Mutating a nanobody against the bacterial protease Prp

Prp is a bacterial cysteine protease that processes a ribosomal protein. The site considered here spans helices, neighbouring strands and nearby loops, and the binder was a 113-residue nanobody.

Target sequence: MLKVRFREDGRGRLSSFSAEGHVEYAVETDDVVCAAASAILQAAWLGLQEHLQIAVEAERSPGTLRLRWGEDGRASREAQAVLGTARLAIETLARQYPQNIAVSTARD

Starting nanobody: QVQLVESGGGLVQPGRSLRLSCAASGYNLDLYDMAWYRQAPGKQRELVASIDFMLYTKYADSVKGRFTISRDNGKNTVYLQMNSLKPEDTAVYYCNVEGGRYWGQGTQVTVSS

The predicted pose of the binder on its target:
Amino acid sequence: MLKVRFREDGRGRLSSFSAEGHVEYAVETDDVVCAAASAILQAAWLGLQEHLQIAVEAERSPGTLRLRWGEDGRASREAQAVLGTARLAIETLARQYPQNIAVSTARD
Amino acid sequence: QVQLVESGGGLVQPGRSLRLSCAASGYNLDLYDMAWYRQAPGKQRELVASIDFMLYTKYADSVKGRFTISRDNGKNTVYLQMNSLKPEDTAVYYCNVEGGRYWGQGTQVTVSS
Repeated sequence: MLKVRFREDGRGRLSSFSAEGHVEYAVETDDVVCAAASAILQAAWLGLQEHLQIAVEAERSPGTLRLRWGEDGRASREAQAVLGTARLAIETLARQYPQNIAVSTARD
Repeated sequence: QVQLVESGGGLVQPGRSLRLSCAASGYNLDLYDMAWYRQAPGKQRELVASIDFMLYTKYADSVKGRFTISRDNGKNTVYLQMNSLKPEDTAVYYCNVEGGRYWGQGTQVTVSS
């Protein structure tokens, strides 16, 4: 199961996300669903850092990713649209595949 | 312009090891799913190993247990450790974004007595 967590700051602006997974590629269906979720998160990272030129702090280990950004990303309407779209897409996958993806949002 | 430069190839005897490196200028490899491919004379280019942006790895059946792909955090470099080399591993090796169309010159690996 892939667990995705978004965080909002005290003003309700998306400020970070993390993904953590016990990833078993033993079943092709599970592989595809986790790959789709990973691609959505990767697109968000690319959108922030490559497209919008927002500095992103990343922490990675096998099966674990944490991304954070500062005020530039929190205050940017374009960045919030990228991140909000990614969250909606992940939430949509989680509703369709609740055994494969769990998603939550926490507020500071 | 994005450039991917492979290095570390050579002529080695069967059973020996080589470590290939892939360096980039022009973009941050950490953001992308990266792969090593190889092409033997007269054959199609084939995927050897891949590592995604979450560090999950996949390997061709022919190299499982012998080859290891890795990336170095913040050093913009991807590696292929090739152990227990066989003559069948003789090929030009390329690194690339997985599914990408931009190919470098590659690095020749020759495994021969």

All structures and outcomes were computed, and none was measured in an experiment. Numbering is sequential along each chain and follows no antibody scheme. Each step mutated the best design so far, called the reference.

Step 1 was D30L+Y32A+D33R, in the binder's CDR1 loop. Asp30 had formed a salt bridge and a backbone hydrogen bond with target Arg60, Tyr32 had touched target Leu46, and Asp33 had hydrogen-bonded to target Gln42. The predicted strength of binding shrank, and the mutations were dropped. No reliable pose emerged, and no single mutation could be blamed.

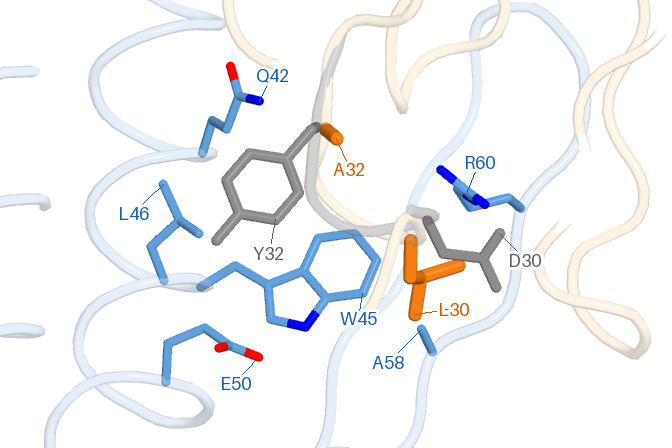
D30L and Y32A overlaid on the reference pose, with old side chains gray, new ones orange and target residues, including Leu46 and Arg60, blue. Here and below, any dashes link polar atoms that lie close in one sampled model; the text goes by what most predictions agree on, which may be fewer bonds.

Step 2, L31E, replaced a leucine lying against target Trp45, Leu46, Gln49 and Glu50. Bearing this mutation, the nanobody was predicted to bind less strongly, so leucine stayed. The pose was uncertain, but a negative charge probably suits neither the hydrophobic residues there nor Glu50.

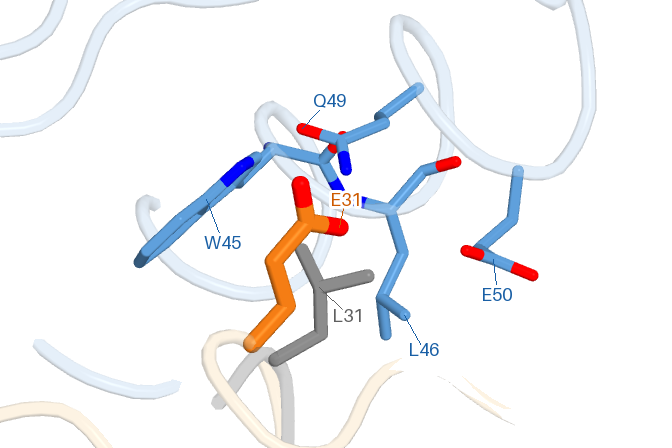
L31E overlaid on the reference pose, near target Trp45, Leu46, Gln49 and Glu50.

Step 3 was F53Y, in CDR2, where Phe53 had nestled among target Ser38, Leu41, Gln42, Trp45 and Leu65. The variant was a weaker predicted binder than the reference and was discarded. It could not be placed reliably, though the added hydroxyl may have been hard to bury.

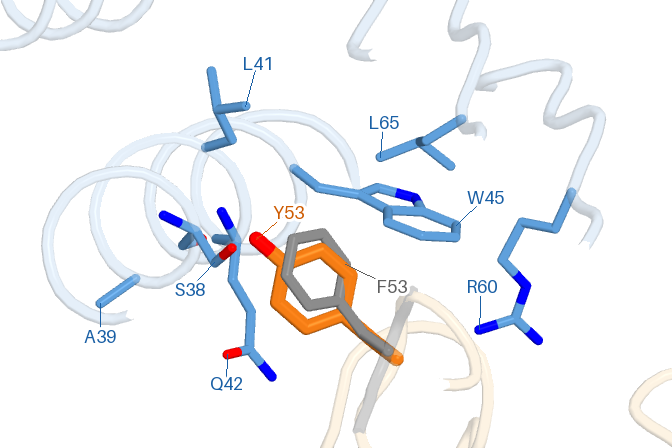
F53Y overlaid on the reference pose, near target Ser38, Leu41 and Trp45.

Step 4, L31Y+F53Y+Y56F, changed both of those hydrophobic residues along with Tyr56, which had touched target Tyr25 and Gly63. The modelled interaction suffered, and the reference stood. There was no dependable structure to interpret, but F53Y had already been unfavourable alone.

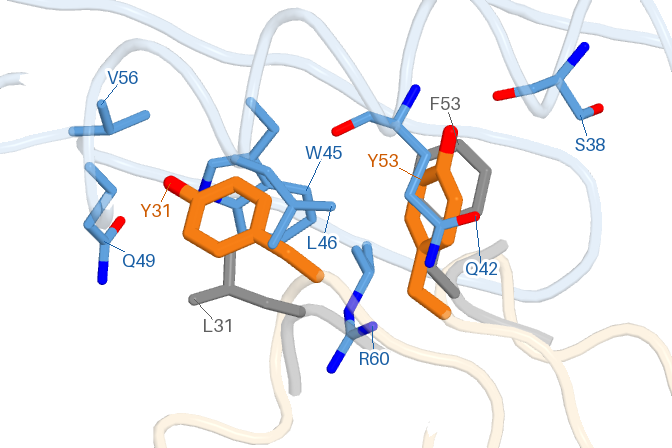
F53Y and L31Y overlaid on the reference pose, near target Gln42, Trp45 and Leu46.

Step 5, F53S, removed the ring that had rested against target Leu41, Trp45 and Leu65. Predicted affinity moved downward, and Phe53 remained. The binding mode was unresolved, but a small polar serine would probably cover this hydrophobic surface poorly.

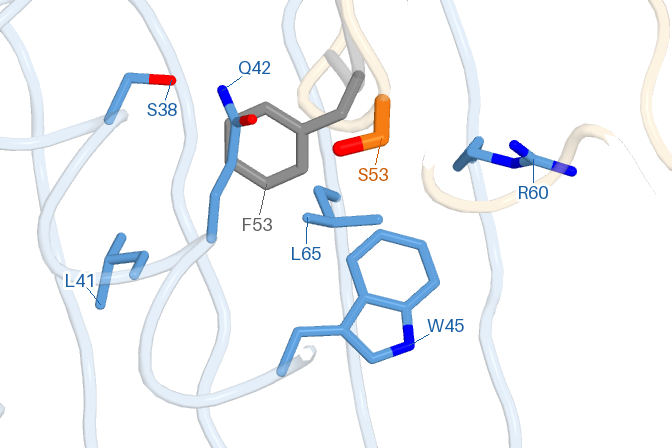
F53S with target Leu41, Trp45 and Leu65.

Step 6 was F53Y+M54A+L55A. Next to binder Phe53, Met54 had contacted target Ala19, Gly63 and Leu65, while Leu55 had lain along target Arg60, Ser61 and Pro62. The variant was expected to bind less tightly than the reference and was set aside. No clear pose resulted, though the alanines may have compounded the cost of F53Y by removing nonpolar surface.

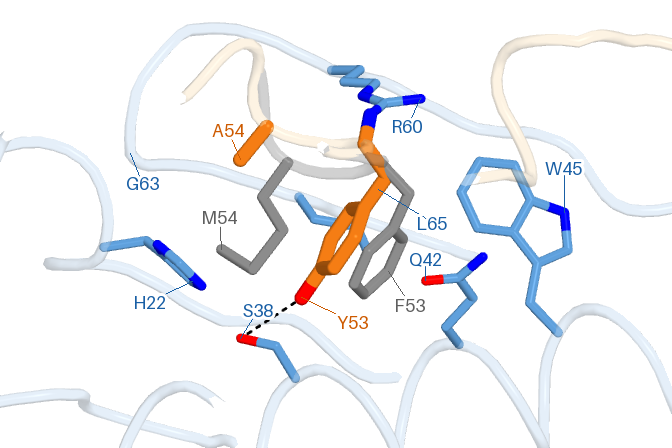
F53Y and M54A with target Trp45, Gly63 and Leu65.

Step 7, Y32H+M54F+Y56F, altered the binder's contact with target Leu46 and both residues touching target Gly63. Computed binding strength fell, leaving the reference unchanged. Without a trustworthy pose, the contacts offered no explanation.

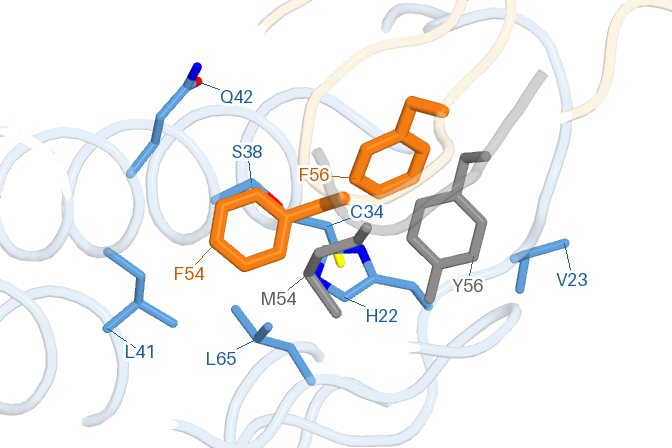
M54F and Y56F with target His22, Ser38 and Leu65.

Step 8, L31F+M54F+L55T, replaced the side chains facing target Trp45, Ala19 and Pro62, respectively. With these mutations, the nanobody was predicted to bind less strongly, and none was kept. Its position was uncertain, and either the added rings or the smaller, more polar threonine could have been responsible.

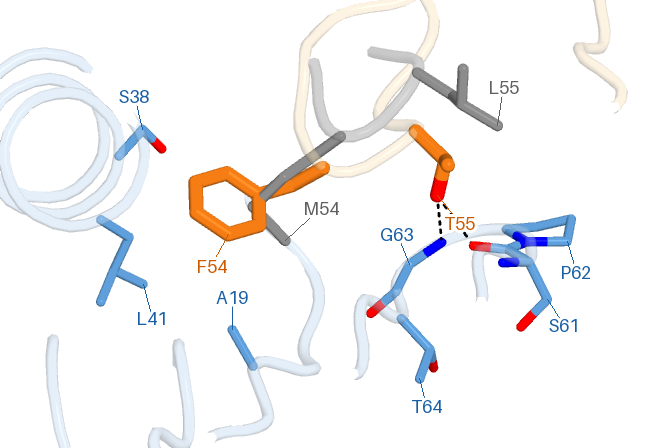
M54F and L55T with target Ala19, Pro62 and Gly63.

Step 9, D30W, exchanged the aspartate paired with target Arg60 for tryptophan. This variant was a weaker binder in the prediction, so Asp30 stayed. The model gave no firm pose, but tryptophan cannot form a salt bridge, a loss shared by the leucine in step 1.

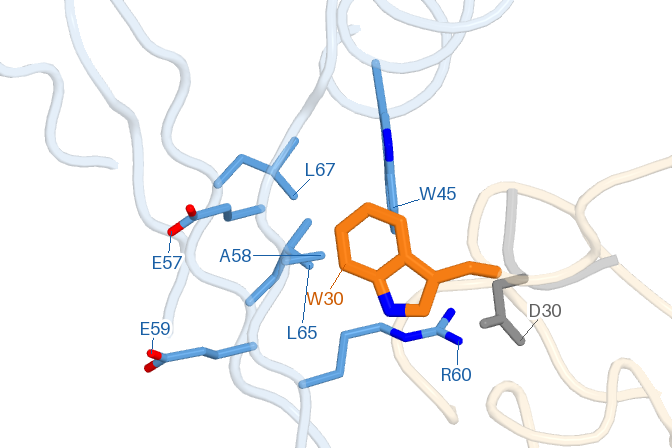
D30W overlaid on the reference pose, near target Trp45, Ala58 and Arg60.

Step 10, L31M, returned to the leucine on target Trp45, Leu46, Gln49 and Glu50. The predicted interaction benefited, and the variant became the reference. Met31 kept the backbone hydrogen bond to target Gln42 and all of that packing except with Glu50, while binder Asp30 traded packing against target Arg60 for Trp45. A flexible, unbranched hydrophobic chain may follow this helix surface more comfortably.

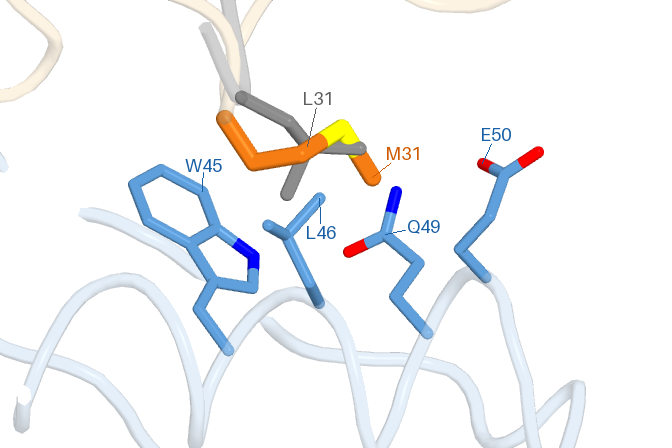
L31M with target Trp45, Leu46, Gln49 and Glu50.

Step 11 was F53V+M54L+L55F. Phe53 had reached target Leu41 and Leu65, Met54 had shared a backbone hydrogen bond with target Gly63, and Leu55 had rested on target Arg60 to Pro62. Predicted affinity moved sharply upward, and all three mutations were carried forward.

The pose shifted. Val53 still touched target Ser38, Gln42 and Trp45, while Leu54 sat among target Leu2, Ala19, Ser38, Leu41 and Leu65 and made a backbone hydrogen bond to Arg60. Phe55 spread over target Leu2, Ala19 to Gly21, Val23, Gly63 and Thr64. Binder Asp52 gained a hydrogen bond to target Ser38, and Asp33 lost its bond to target Gln42. The smaller valine perhaps made room for its neighbours, but the gain belongs to the combination.

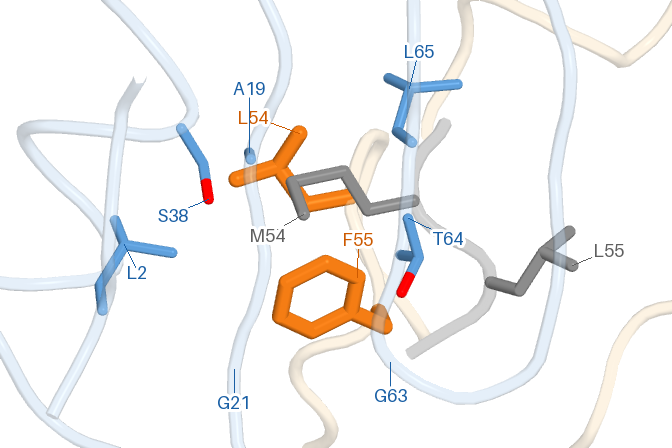
M54L and L55F with target Leu2, Ala19, Gly21 and Leu65.

Step 12, D33N, neutralised an aspartate that now only grazed target Gln42. The variant was expected to bind more tightly than the reference and replaced it. Asn33 also just brushed Gln42, so the contacts did not explain the gain. Shedding a negative charge near an acidic target may have helped.

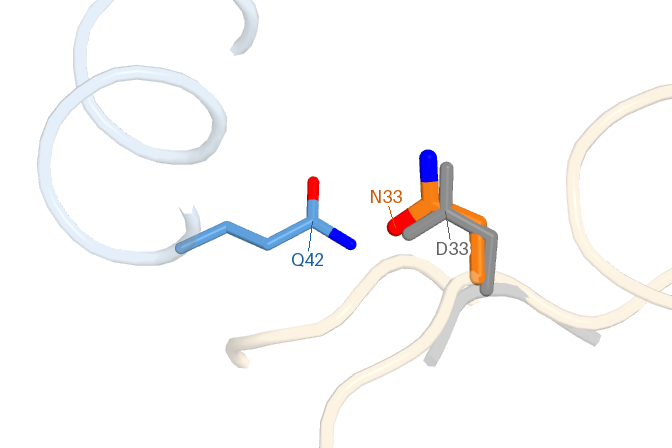
D33N with target Gln42.

Step 13, L54S, changed the leucine surrounded by target Leu2, Ala19, Ser38, Leu41 and Leu65. The predicted strength of binding shrank greatly, and Leu54 was retained. No convincing pose was found, but serine would probably leave this largely hydrophobic pocket unfilled.

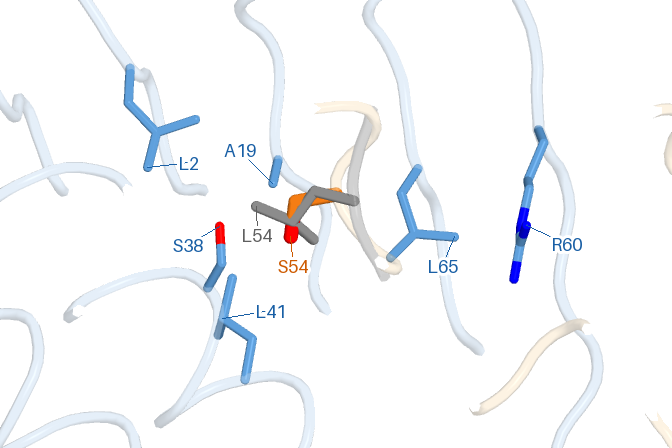
L54S with target Leu2, Ala19, Leu41 and Leu65.

Step 14, Y56S, replaced a tyrosine that in the current reference leaned on target Thr29 and Cys34. Bearing serine, the nanobody was predicted to bind less strongly, so the mutation was dropped. Ser56 only skimmed that surface, and binder Leu54 lost contact with target Leu41. New hydrogen bonds from binder Thr57 and Asn73 to target Thr29 and Arg60, respectively, apparently did not repay the lost packing.

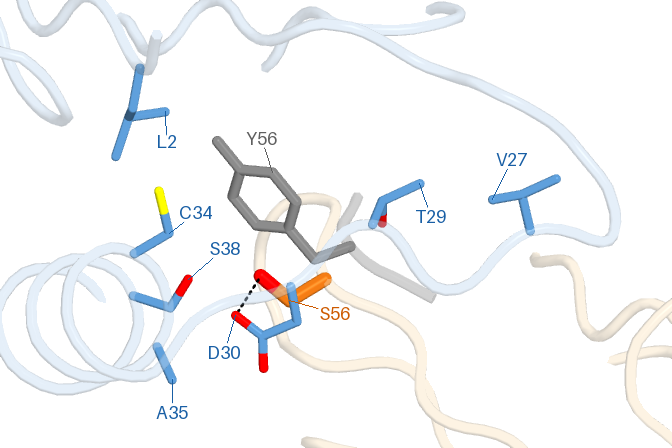
Y56S with target Thr29, Cys34, Ala35 and Ser38.

Step 15, F55Y, added a hydroxyl to the ring covering target Leu2, Ala19 to Gly21, Gly63 and Thr64. The variant was a far weaker predicted binder and was rejected. Tyr55 lay against target Glu24 and Arg60 instead, while binder Val53 lost its packing with target Ser38 and Trp45, and Leu54 with target Leu41. The hydroxyl probably did not fit the original niche, displacing the ring and loosening the loop.

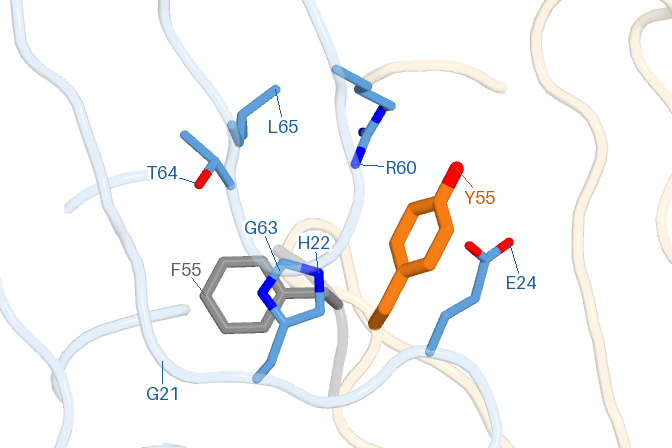
F55Y with target Gly21, Glu24 and Arg60.

Step 16, M31W, enlarged the residue lying on target Trp45, Leu46, Gln49 and Glu50. The modelled interaction suffered badly, and Met31 stayed. The pose was unreliable, but excess bulk is a plausible cause, consistent with the losing combinations that put tyrosine or phenylalanine here.

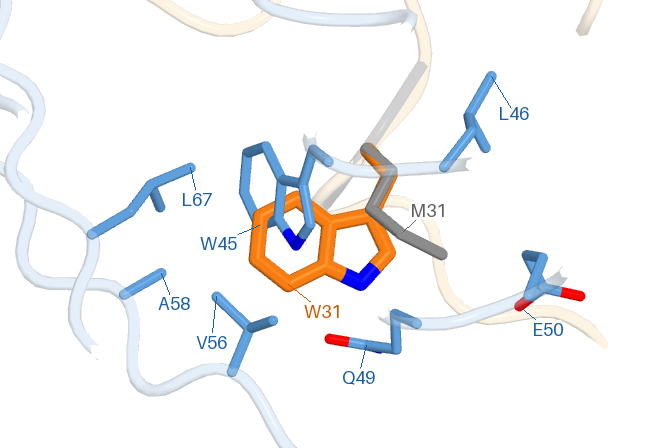
M31W overlaid on the reference pose, near target Trp45, Leu46 and Gln49.

The best design was the one from step 12, carrying L31M+D33N+F53V+M54L+L55F. It was predicted to bind far better than the start, with a confidently modelled interface.

Final nanobody: QVQLVESGGGLVQPGRSLRLSCAASGYNLDMYNMAWYRQAPGKQRELVASIDVLFYTKYADSVKGRFTISRDNGKNTVYLQMNSLKPEDTAVYYCNVEGGRYWGQGTQVTVSS

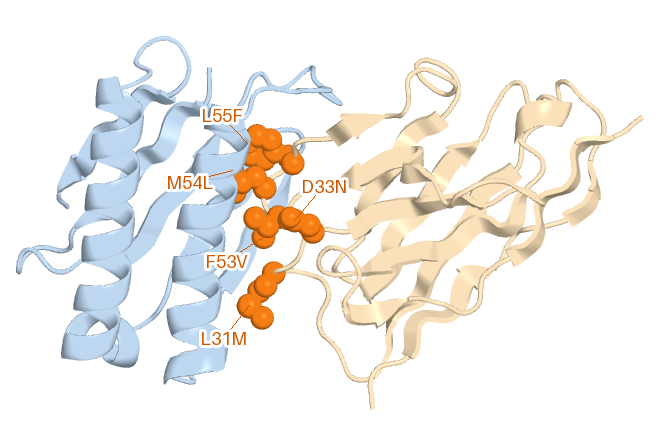
The whole final complex, with the target pale blue, the binder pale orange and side chains that differ from the start as orange spheres.

Against Prp, the predictions favour closely fitted hydrophobic side chains at binder positions 31 and 53 to 55. Methionine at 31 suited the helix around target Trp45 and Leu46. In CDR2, the preferred set was a small valine at 53, leucine at 54 beside target Leu41 and Leu65, and phenylalanine at 55 over target Gly21 and Gly63. Around this core, they favour aspartate at 30 to pair with target Arg60, asparagine over aspartate at 33, and a tyrosine ring at 56 against target Thr29 and Cys34. They argue against negative charge or bulky rings at 31, serine at 53, 54 or 56, and even one added hydroxyl on a ring at 53 or 55.